User: The target is the phosphonate C-P lyase system protein PhnG from Flexistipes.

Target sequence: MNRRDLNFVFQNSDKNQLNRLYEKISSEQKVIVIQEPTSQTIMLPMKDPVSGGTFYAGEVLVTTSTVEVSGSKGWAMVMDDNPELSLILSTIDGCFASGLYTDLIESLYISTLTKISDTREKINQMVNATKVNFDLM

Starting nanobody: EVQLVESGGGLVQPGGSLRLSCAASGYINVPYYMGWYRQAPGKGREFVAAIYVYGKTDYADSVKGRFTISRDNSKNTVYLQMNSLRAEDTAVYYCAAKLVPSSDTLYWGQGTQVTVSS

Computed backbone of the complex, before any changes:
């Protein structure tokens, strides 16, 4: 499990499983909010494929937060205005950095990756079935 | 187990001020949500103000600009500063807490009486 990917992967996790993990953490550990969940926009720079110059393709709304758990800081950046999810993910990140609940965190991470992979495989099977029909022509 | 204890209620003249306190005990963290509700005689319990663990505050329209909710995390206590009080603010004020975001359960205090009368 790569800590860098935690924020991205866990945004796709089952909400009930995230909430249960957060409930366990917050009943057992002191969680100190360093930076409150705060919404902001970030701009997406992109390169023009012809000129190579940079331009902005759009703005993305995110919610960031920072907490401290057992002496380690946890950070989150989640899509949209979602202070609840931001707080949950920064707390989980802080726990992982402190070596706390690592088995539970990794189990949820793997479960979420399996769910993502299964969805992609179903899409690939649909695409391949269509391609095979055309290739047989 | 979580316990909520209100204090600061009393009798006050119209236009006066009161400060309510609610101390939470029996929980290791600041609750996710703490707030105030009130119930006037013959009416249902209505929302007044709330503060989230991440600092966001919400107010009922009827109290905006007159009431201010705040928190002292070192004492796990929330306060409701009530200014420019009116007769219609007369009610039993209840502290409520939600410990985690996912919970449907609110914990309630026993309430404190606020009476606004000349």
């Amino acid at each position: 499990m790569n800590r860098r990917d935690l924020n991205f992967v866990f945004q796709n996790s089952d909400k009930n499983q995230l909430n249960r993990l957060y409930e366990k953490i917050s009943s057992e550990q002191k969680v100190i909010v360093i930076q409150e969940p705060t919404s902001q926009t970030i701009m997406l720079p992109m390169k023009d494929p012809v000129s190579g110059g940079t331009f902005y393709a759009g703005e993305v709304l995110v919610t960031t937060s920072t907490v401290e758990v057992s002496g380690s800081k946890g950070w989150a950046m989640v899509m949209d205005d979602n202070p609840e999810l931001s707080l949950i993910l920064s707390t989980i990140d802080g726990c992982f950095a402190s070596g706390l609940y690592t088995d539970l965190i990794e189990s949820l991470y793997i479960s979420t990756l399996t769910k993502i992979s299964d969805t992609r495989e179903k899409i690939n099977q649909m695409v391949n079935a269509t391609k095979v029909n055309f290739d047989l022509m | 187990e979580v316990q909520l204890v209100e204090s600061g209620g009393g009798l006050v003249q119209p236009g006066g001020s009161l400060r309510l306190s609610c101390a939470a005990s029996g929980y290791i963290n600041v609750p996710y949500y703490m707030g105030w509700y009130r119930q006037a005689p013959g009416k249902g319990r209505e929302f007044v103000a709330a503060i989230y663990v991440y600092g966001k505050t919400d107010y009922a329209d009827s109290v905006k600009g007159r009431f201010t909710i705040s928190r002292d995390n070192s004492k796990n206590t929330v306060y409701l500063q009530m200014n420019s009080l009116r007769a219609e603010d007369t009610a039993v004020y209840y502290c409520a807490a939600k410990l985690v975001p996912s919970s449907d359960t609110l914990y309630w205090g026993q309430g404190t009486q606020v009476t606004v009368s000349s």

Model: All structures here are computed, and every verdict on binding is a prediction from a modeled interface, not a measurement.

User: Numbering each chain sequentially, what do the nanobody's CDR1 replacements Y to F at position 27 and N to T at position 29 do?

Model: They are predicted to impair binding. Neither this variant nor the start docks reliably, so contacts cannot say why.

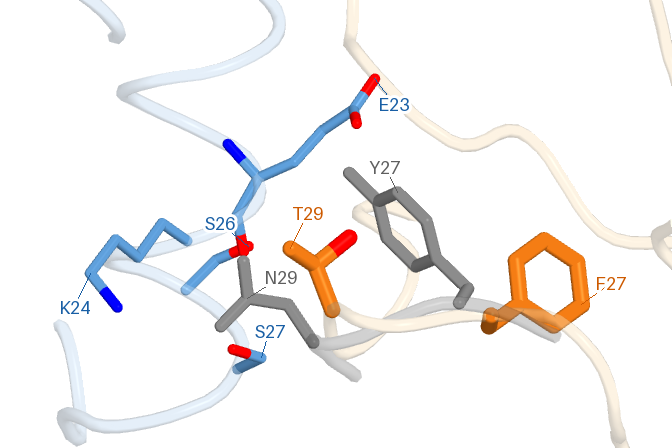
Positions 27 (Y to F) and 29 (N to T) with target E23, S26 and S27, old binder overlaid on the new pose; old side chains are gray, new ones orange and target residues blue. These views use one predicted model apiece and draw its polar contacts as dashes; some don't hold up in repeat predictions, and the text doesn't count them.

User: What about Y to V at position 27, with S to T at position 102 in CDR3?

Model: Predicted binding is about the same. The nanobody's placement remains uncertain, and the start stays the best design so far.

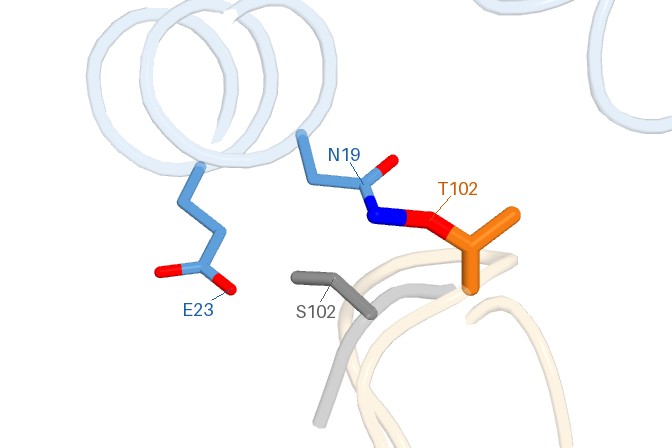
S to T at position 102, with target N19 and E23.

User: And Y to G at position 27, Y to H at 54, P to R at 101 and S to D at 102?

Model: This trial is predicted to impair binding. With all three CDRs changed and no dependable pose, no single replacement can be blamed.

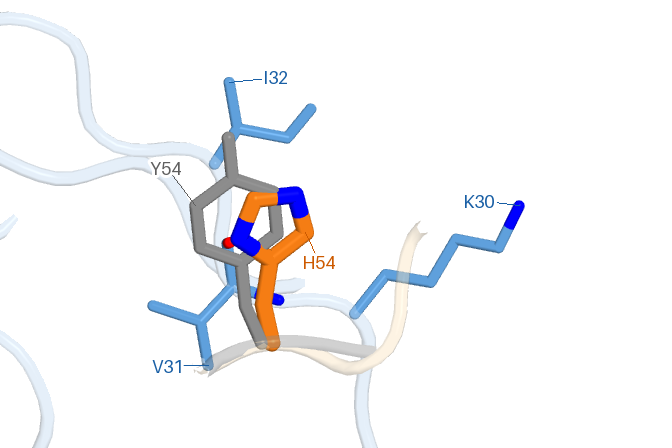
Y to H at position 54, old binder overlaid on the new pose, with target K30, V31 and I32.

User: How do I to L at position 28 and N to I at position 29 fare?

Model: The pair is predicted to impair binding. CDR1 trades a polar amide for a greasy side chain, but the pose is too uncertain to interpret.

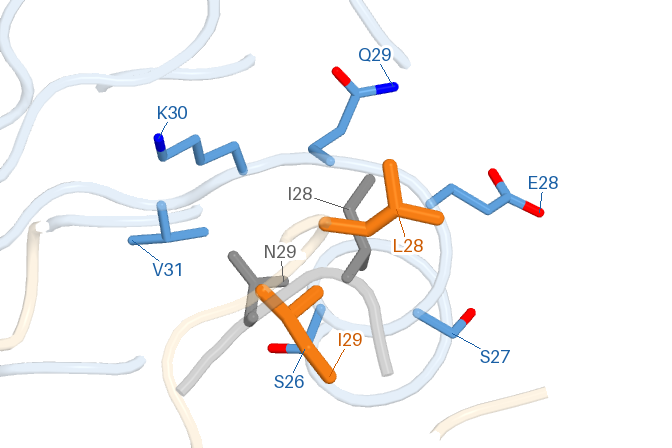
Positions 28 (I to L) and 29 (N to I), with target S26 through V31.

User: What does G to L at position 55 do?

Model: It is predicted to impair binding. CDR2 may need glycine's flexibility, though without a trustworthy pose that is conjecture.

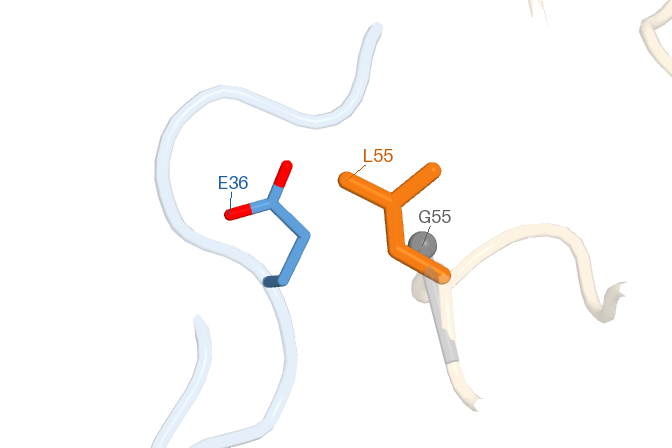
G to L at position 55, with target E36.

User: What about N to D at position 29, Y to K at 32, G to I at 55 and S to A at 102?

Model: Together they are predicted to impair binding. There are still no reliable contacts to explain it, and the start is kept.

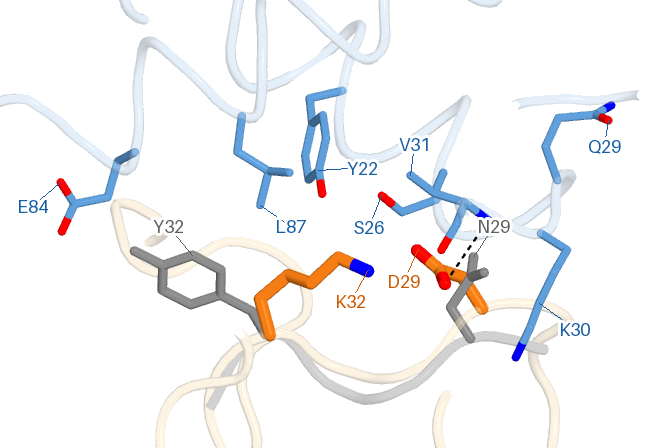
Positions 29 (N to D) and 32 (Y to K), with target S26, V31, E84 and L87.

User: And S to L at position 102?

Model: This replacement is predicted to improve binding, giving a new best design so far. A credible pose emerges, with binder L102 nestled against target K15, N19, E84 and I88. Leucine probably anchors CDR3 by covering I88 and the carbon stems of those polar helix residues, which serine is too small to do.

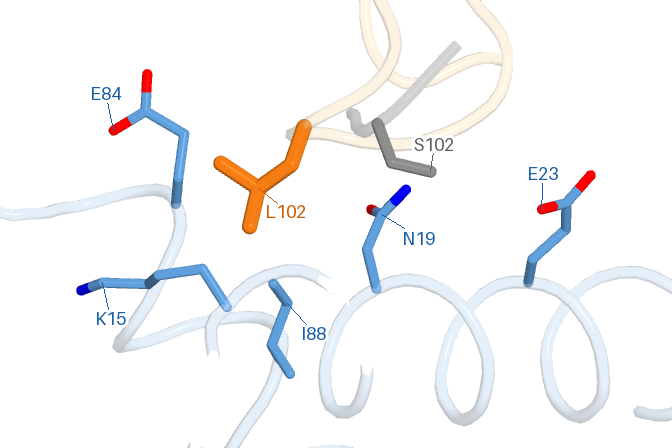
S to L at position 102, with target K15, N19, E84 and I88.

User: On that design, what do Y to F at position 32 and L to K at position 99 do?

Model: They are predicted to improve binding, and both carry forward. Binder F32 still rests on target E84 and L87, but loses tyrosine's hydrogen bond to E84. Binder K99 grazes target E23, where leucine made no lasting contact, so opposite charges may help. The pose also shifts: binder Y27 switches its hydrogen bond from target S26 to E23. Neither replacement can take the credit alone.

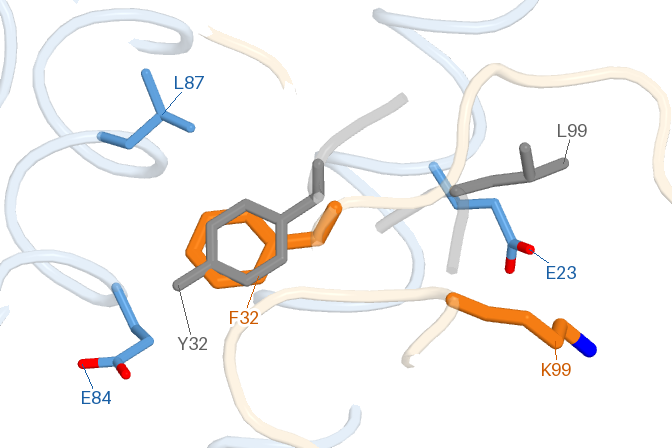
Positions 32 (Y to F) and 99 (L to K), with target E23, E84 and L87.

User: What about V to G at position 100?

Model: Predicted binding hardly changes, so valine stays. It lies against target N19 and E23, whereas glycine only brushes them and Y22. As the pose shifts, binder I28 settles onto target S27, E28 and K30, while binder Y27 and N29 each lose a hydrogen bond. These changes may cancel out.

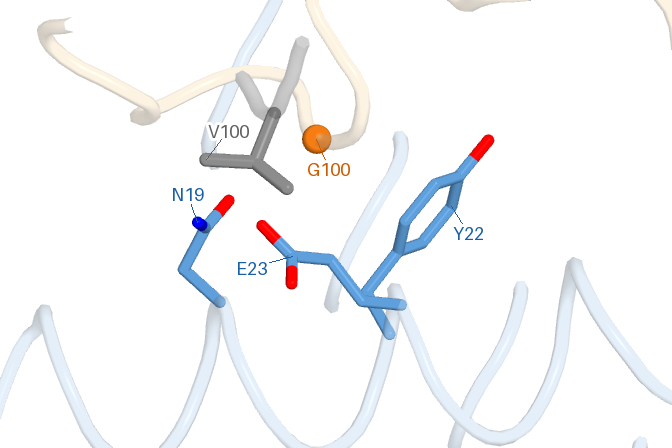
V to G at position 100, with target N19, Y22 and E23.

User: And V to M at position 53, together with V to G at position 100?

Model: Again, predicted binding is about level, and neither is adopted. In CDR2, the longer methionine presses on target L87, which valine only skims. Glycine again loosens contact with target N19 and E23, while CDR1 gains contacts through I28 and loses hydrogen bonds through Y27 and N29.

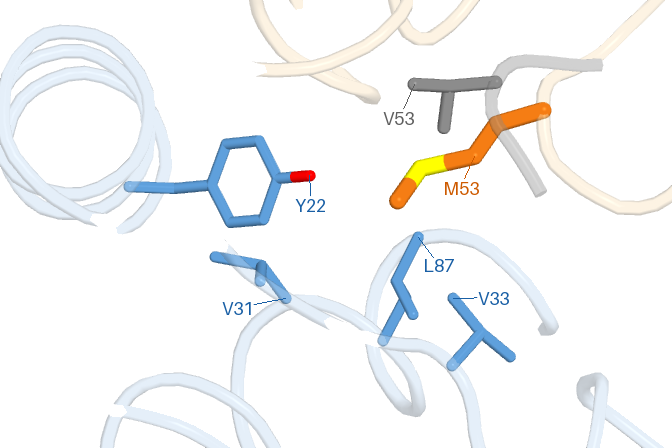
V to M at position 53, with target Y22, V31, V33 and L87.

User: What happens with I to K at position 28, V to F at 53, V to F at 100 and L to S at 102?

Model: They are predicted to impair binding severely, and the pose becomes unreliable. Binder L102 had been touching target K15, L18, E84, L85 and I88, with its backbone hydrogen-bonded to N19. Losing that leucine is a likely cause, although the added lysine and bulky rings could contribute.

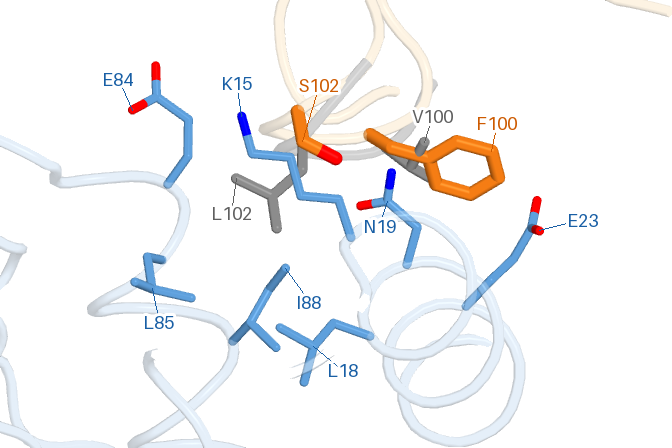
Positions 102 (L to S) and 100 (V to F), overlaid on the earlier pose, with target K15, N19, E23 and I88.

User: And Y to I at position 27, N to A at 29, P to T at 101 and L to V at 102?

Model: This set is also predicted to impair binding greatly, leaving no dependable pose. It removes the binder's hydrogen-bonding Y27 and N29, along with P101, which sat against target Y22, E84 and I88. Valine may also be too short to stand in for leucine, but the effects cannot be separated.

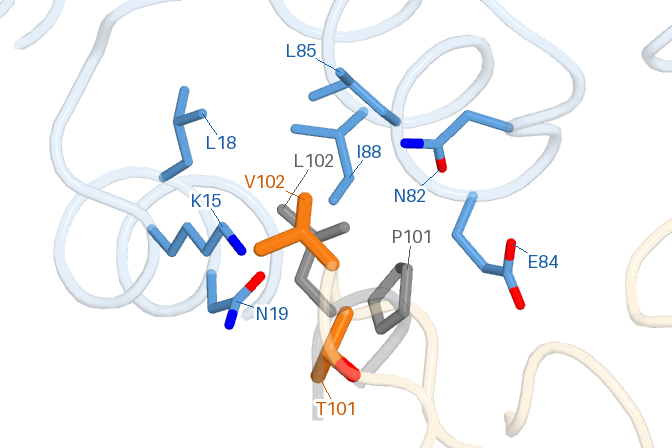
Positions 102 (L to V) and 101 (P to T), with target K15, L18, E84 and I88.

User: What about V to P at position 30, F to Y at 32, V to G at 100 and D to S at 104?

Model: The combination is predicted to improve binding and becomes the best design so far. Binder positions 30 and 104 make no steady contact before or after. Binder Y32 keeps target L87 but loses E84, and G100 touches only lightly. Binder N29 now hydrogen-bonds to the backbone of target S26 and Q29, replacing bonds to S26's side chain and S27's backbone. Proline might stiffen CDR1, and removing aspartate might ease repulsion from target glutamates, but neither idea is tested alone.

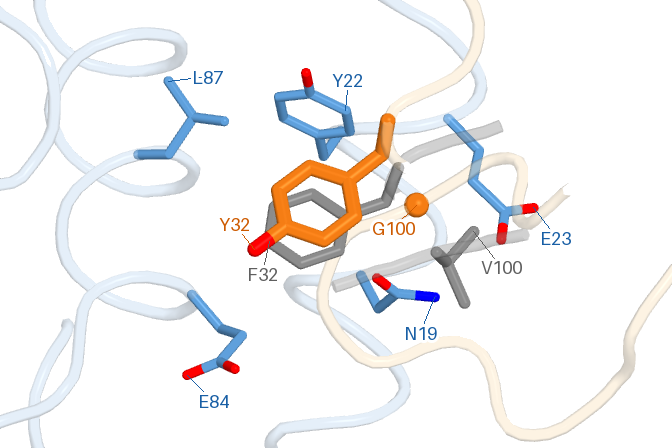
Positions 32 (F to Y) and 100 (V to G), with target N19, E23, E84 and L87.

User: And Y to R at position 33, with V to M at position 53?

Model: These are predicted to improve binding, and both are kept. Binder M53 turns a glancing touch on target L87 into hydrophobic packing, and binder Y32 regains target E84. Position 33 makes no steady contact either way. Since methionine brought no clear gain earlier, its value may depend on arginine or the other intervening replacements.

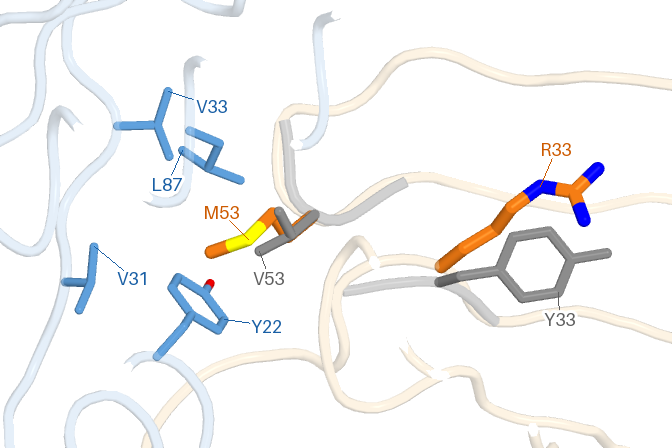
Positions 33 (Y to R) and 53 (V to M), with target Y22, V31, V33 and L87.

User: What does N to Y at position 29 do?

Model: It is predicted to impair binding, so asparagine stays. Its small amide hydrogen-bonds to the backbone of target S26, Q29 and V31, whereas tyrosine merely grazes S26. Binder I28 and Y32 also lose contacts, although M53 gains target V31. The ring probably cannot fit where the amide does.

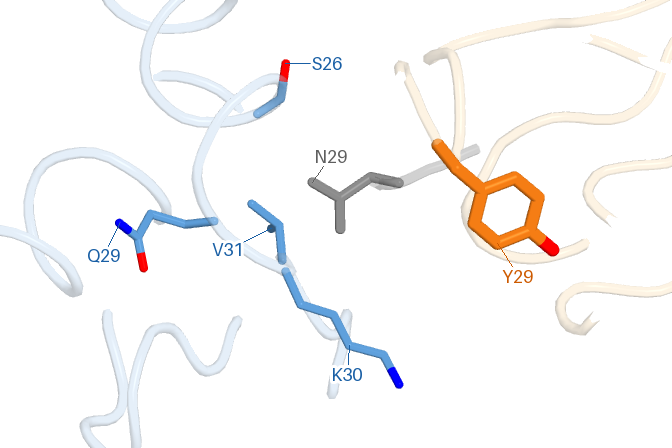
N to Y at position 29, with target S26, Q29, K30 and V31.

User: Which design is best overall, and what does this target want?

Model: The design that gains R33 and M53 is best, with predicted binding far better than the start's: EVQLVESGGGLVQPGGSLRLSCAASGYINPPYRMGWYRQAPGKGREFVAAIYMYGKTDYADSVKGRFTISRDNSKNTVYLQMNSLRAEDTAVYYCAAKKGPLSSTLYWGQGTQVTVSS

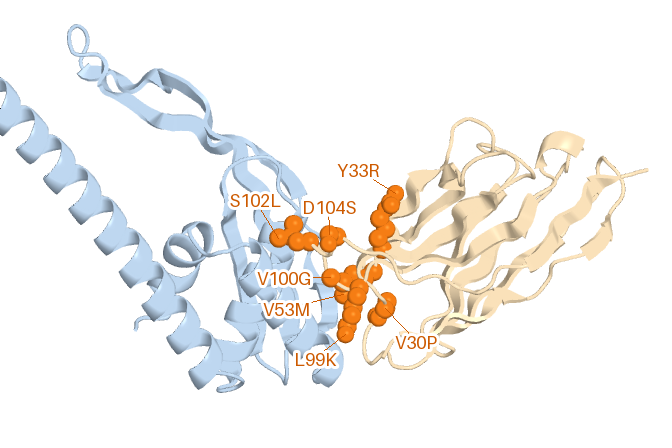
The final complex, target pale blue and binder pale orange, with side chains that differ from the start as orange spheres.

The predictions favor leucine at binder position 102, against target K15, N19, E84 and I88, and asparagine at 29, bonding to the target's backbone. Each is supported by a single replacement.

Other preferences are inferred from contacts. In CDR3, P101 rests on target Y22, E84 and I88, positively charged K99 meets E23, and the hydroxyl-bearing S103 hydrogen-bonds to N19 and E23. An aromatic ring at binder position 32, M53 and Y54 surround target L87, with Y54 also reaching V33, E36 and P37. The binder's hydrophobic I28 covers target S27, E28 and K30.

The predictions argue against serine at binder position 102, a bulky ring at 29 and, less certainly, a large hydrophobic residue at 55.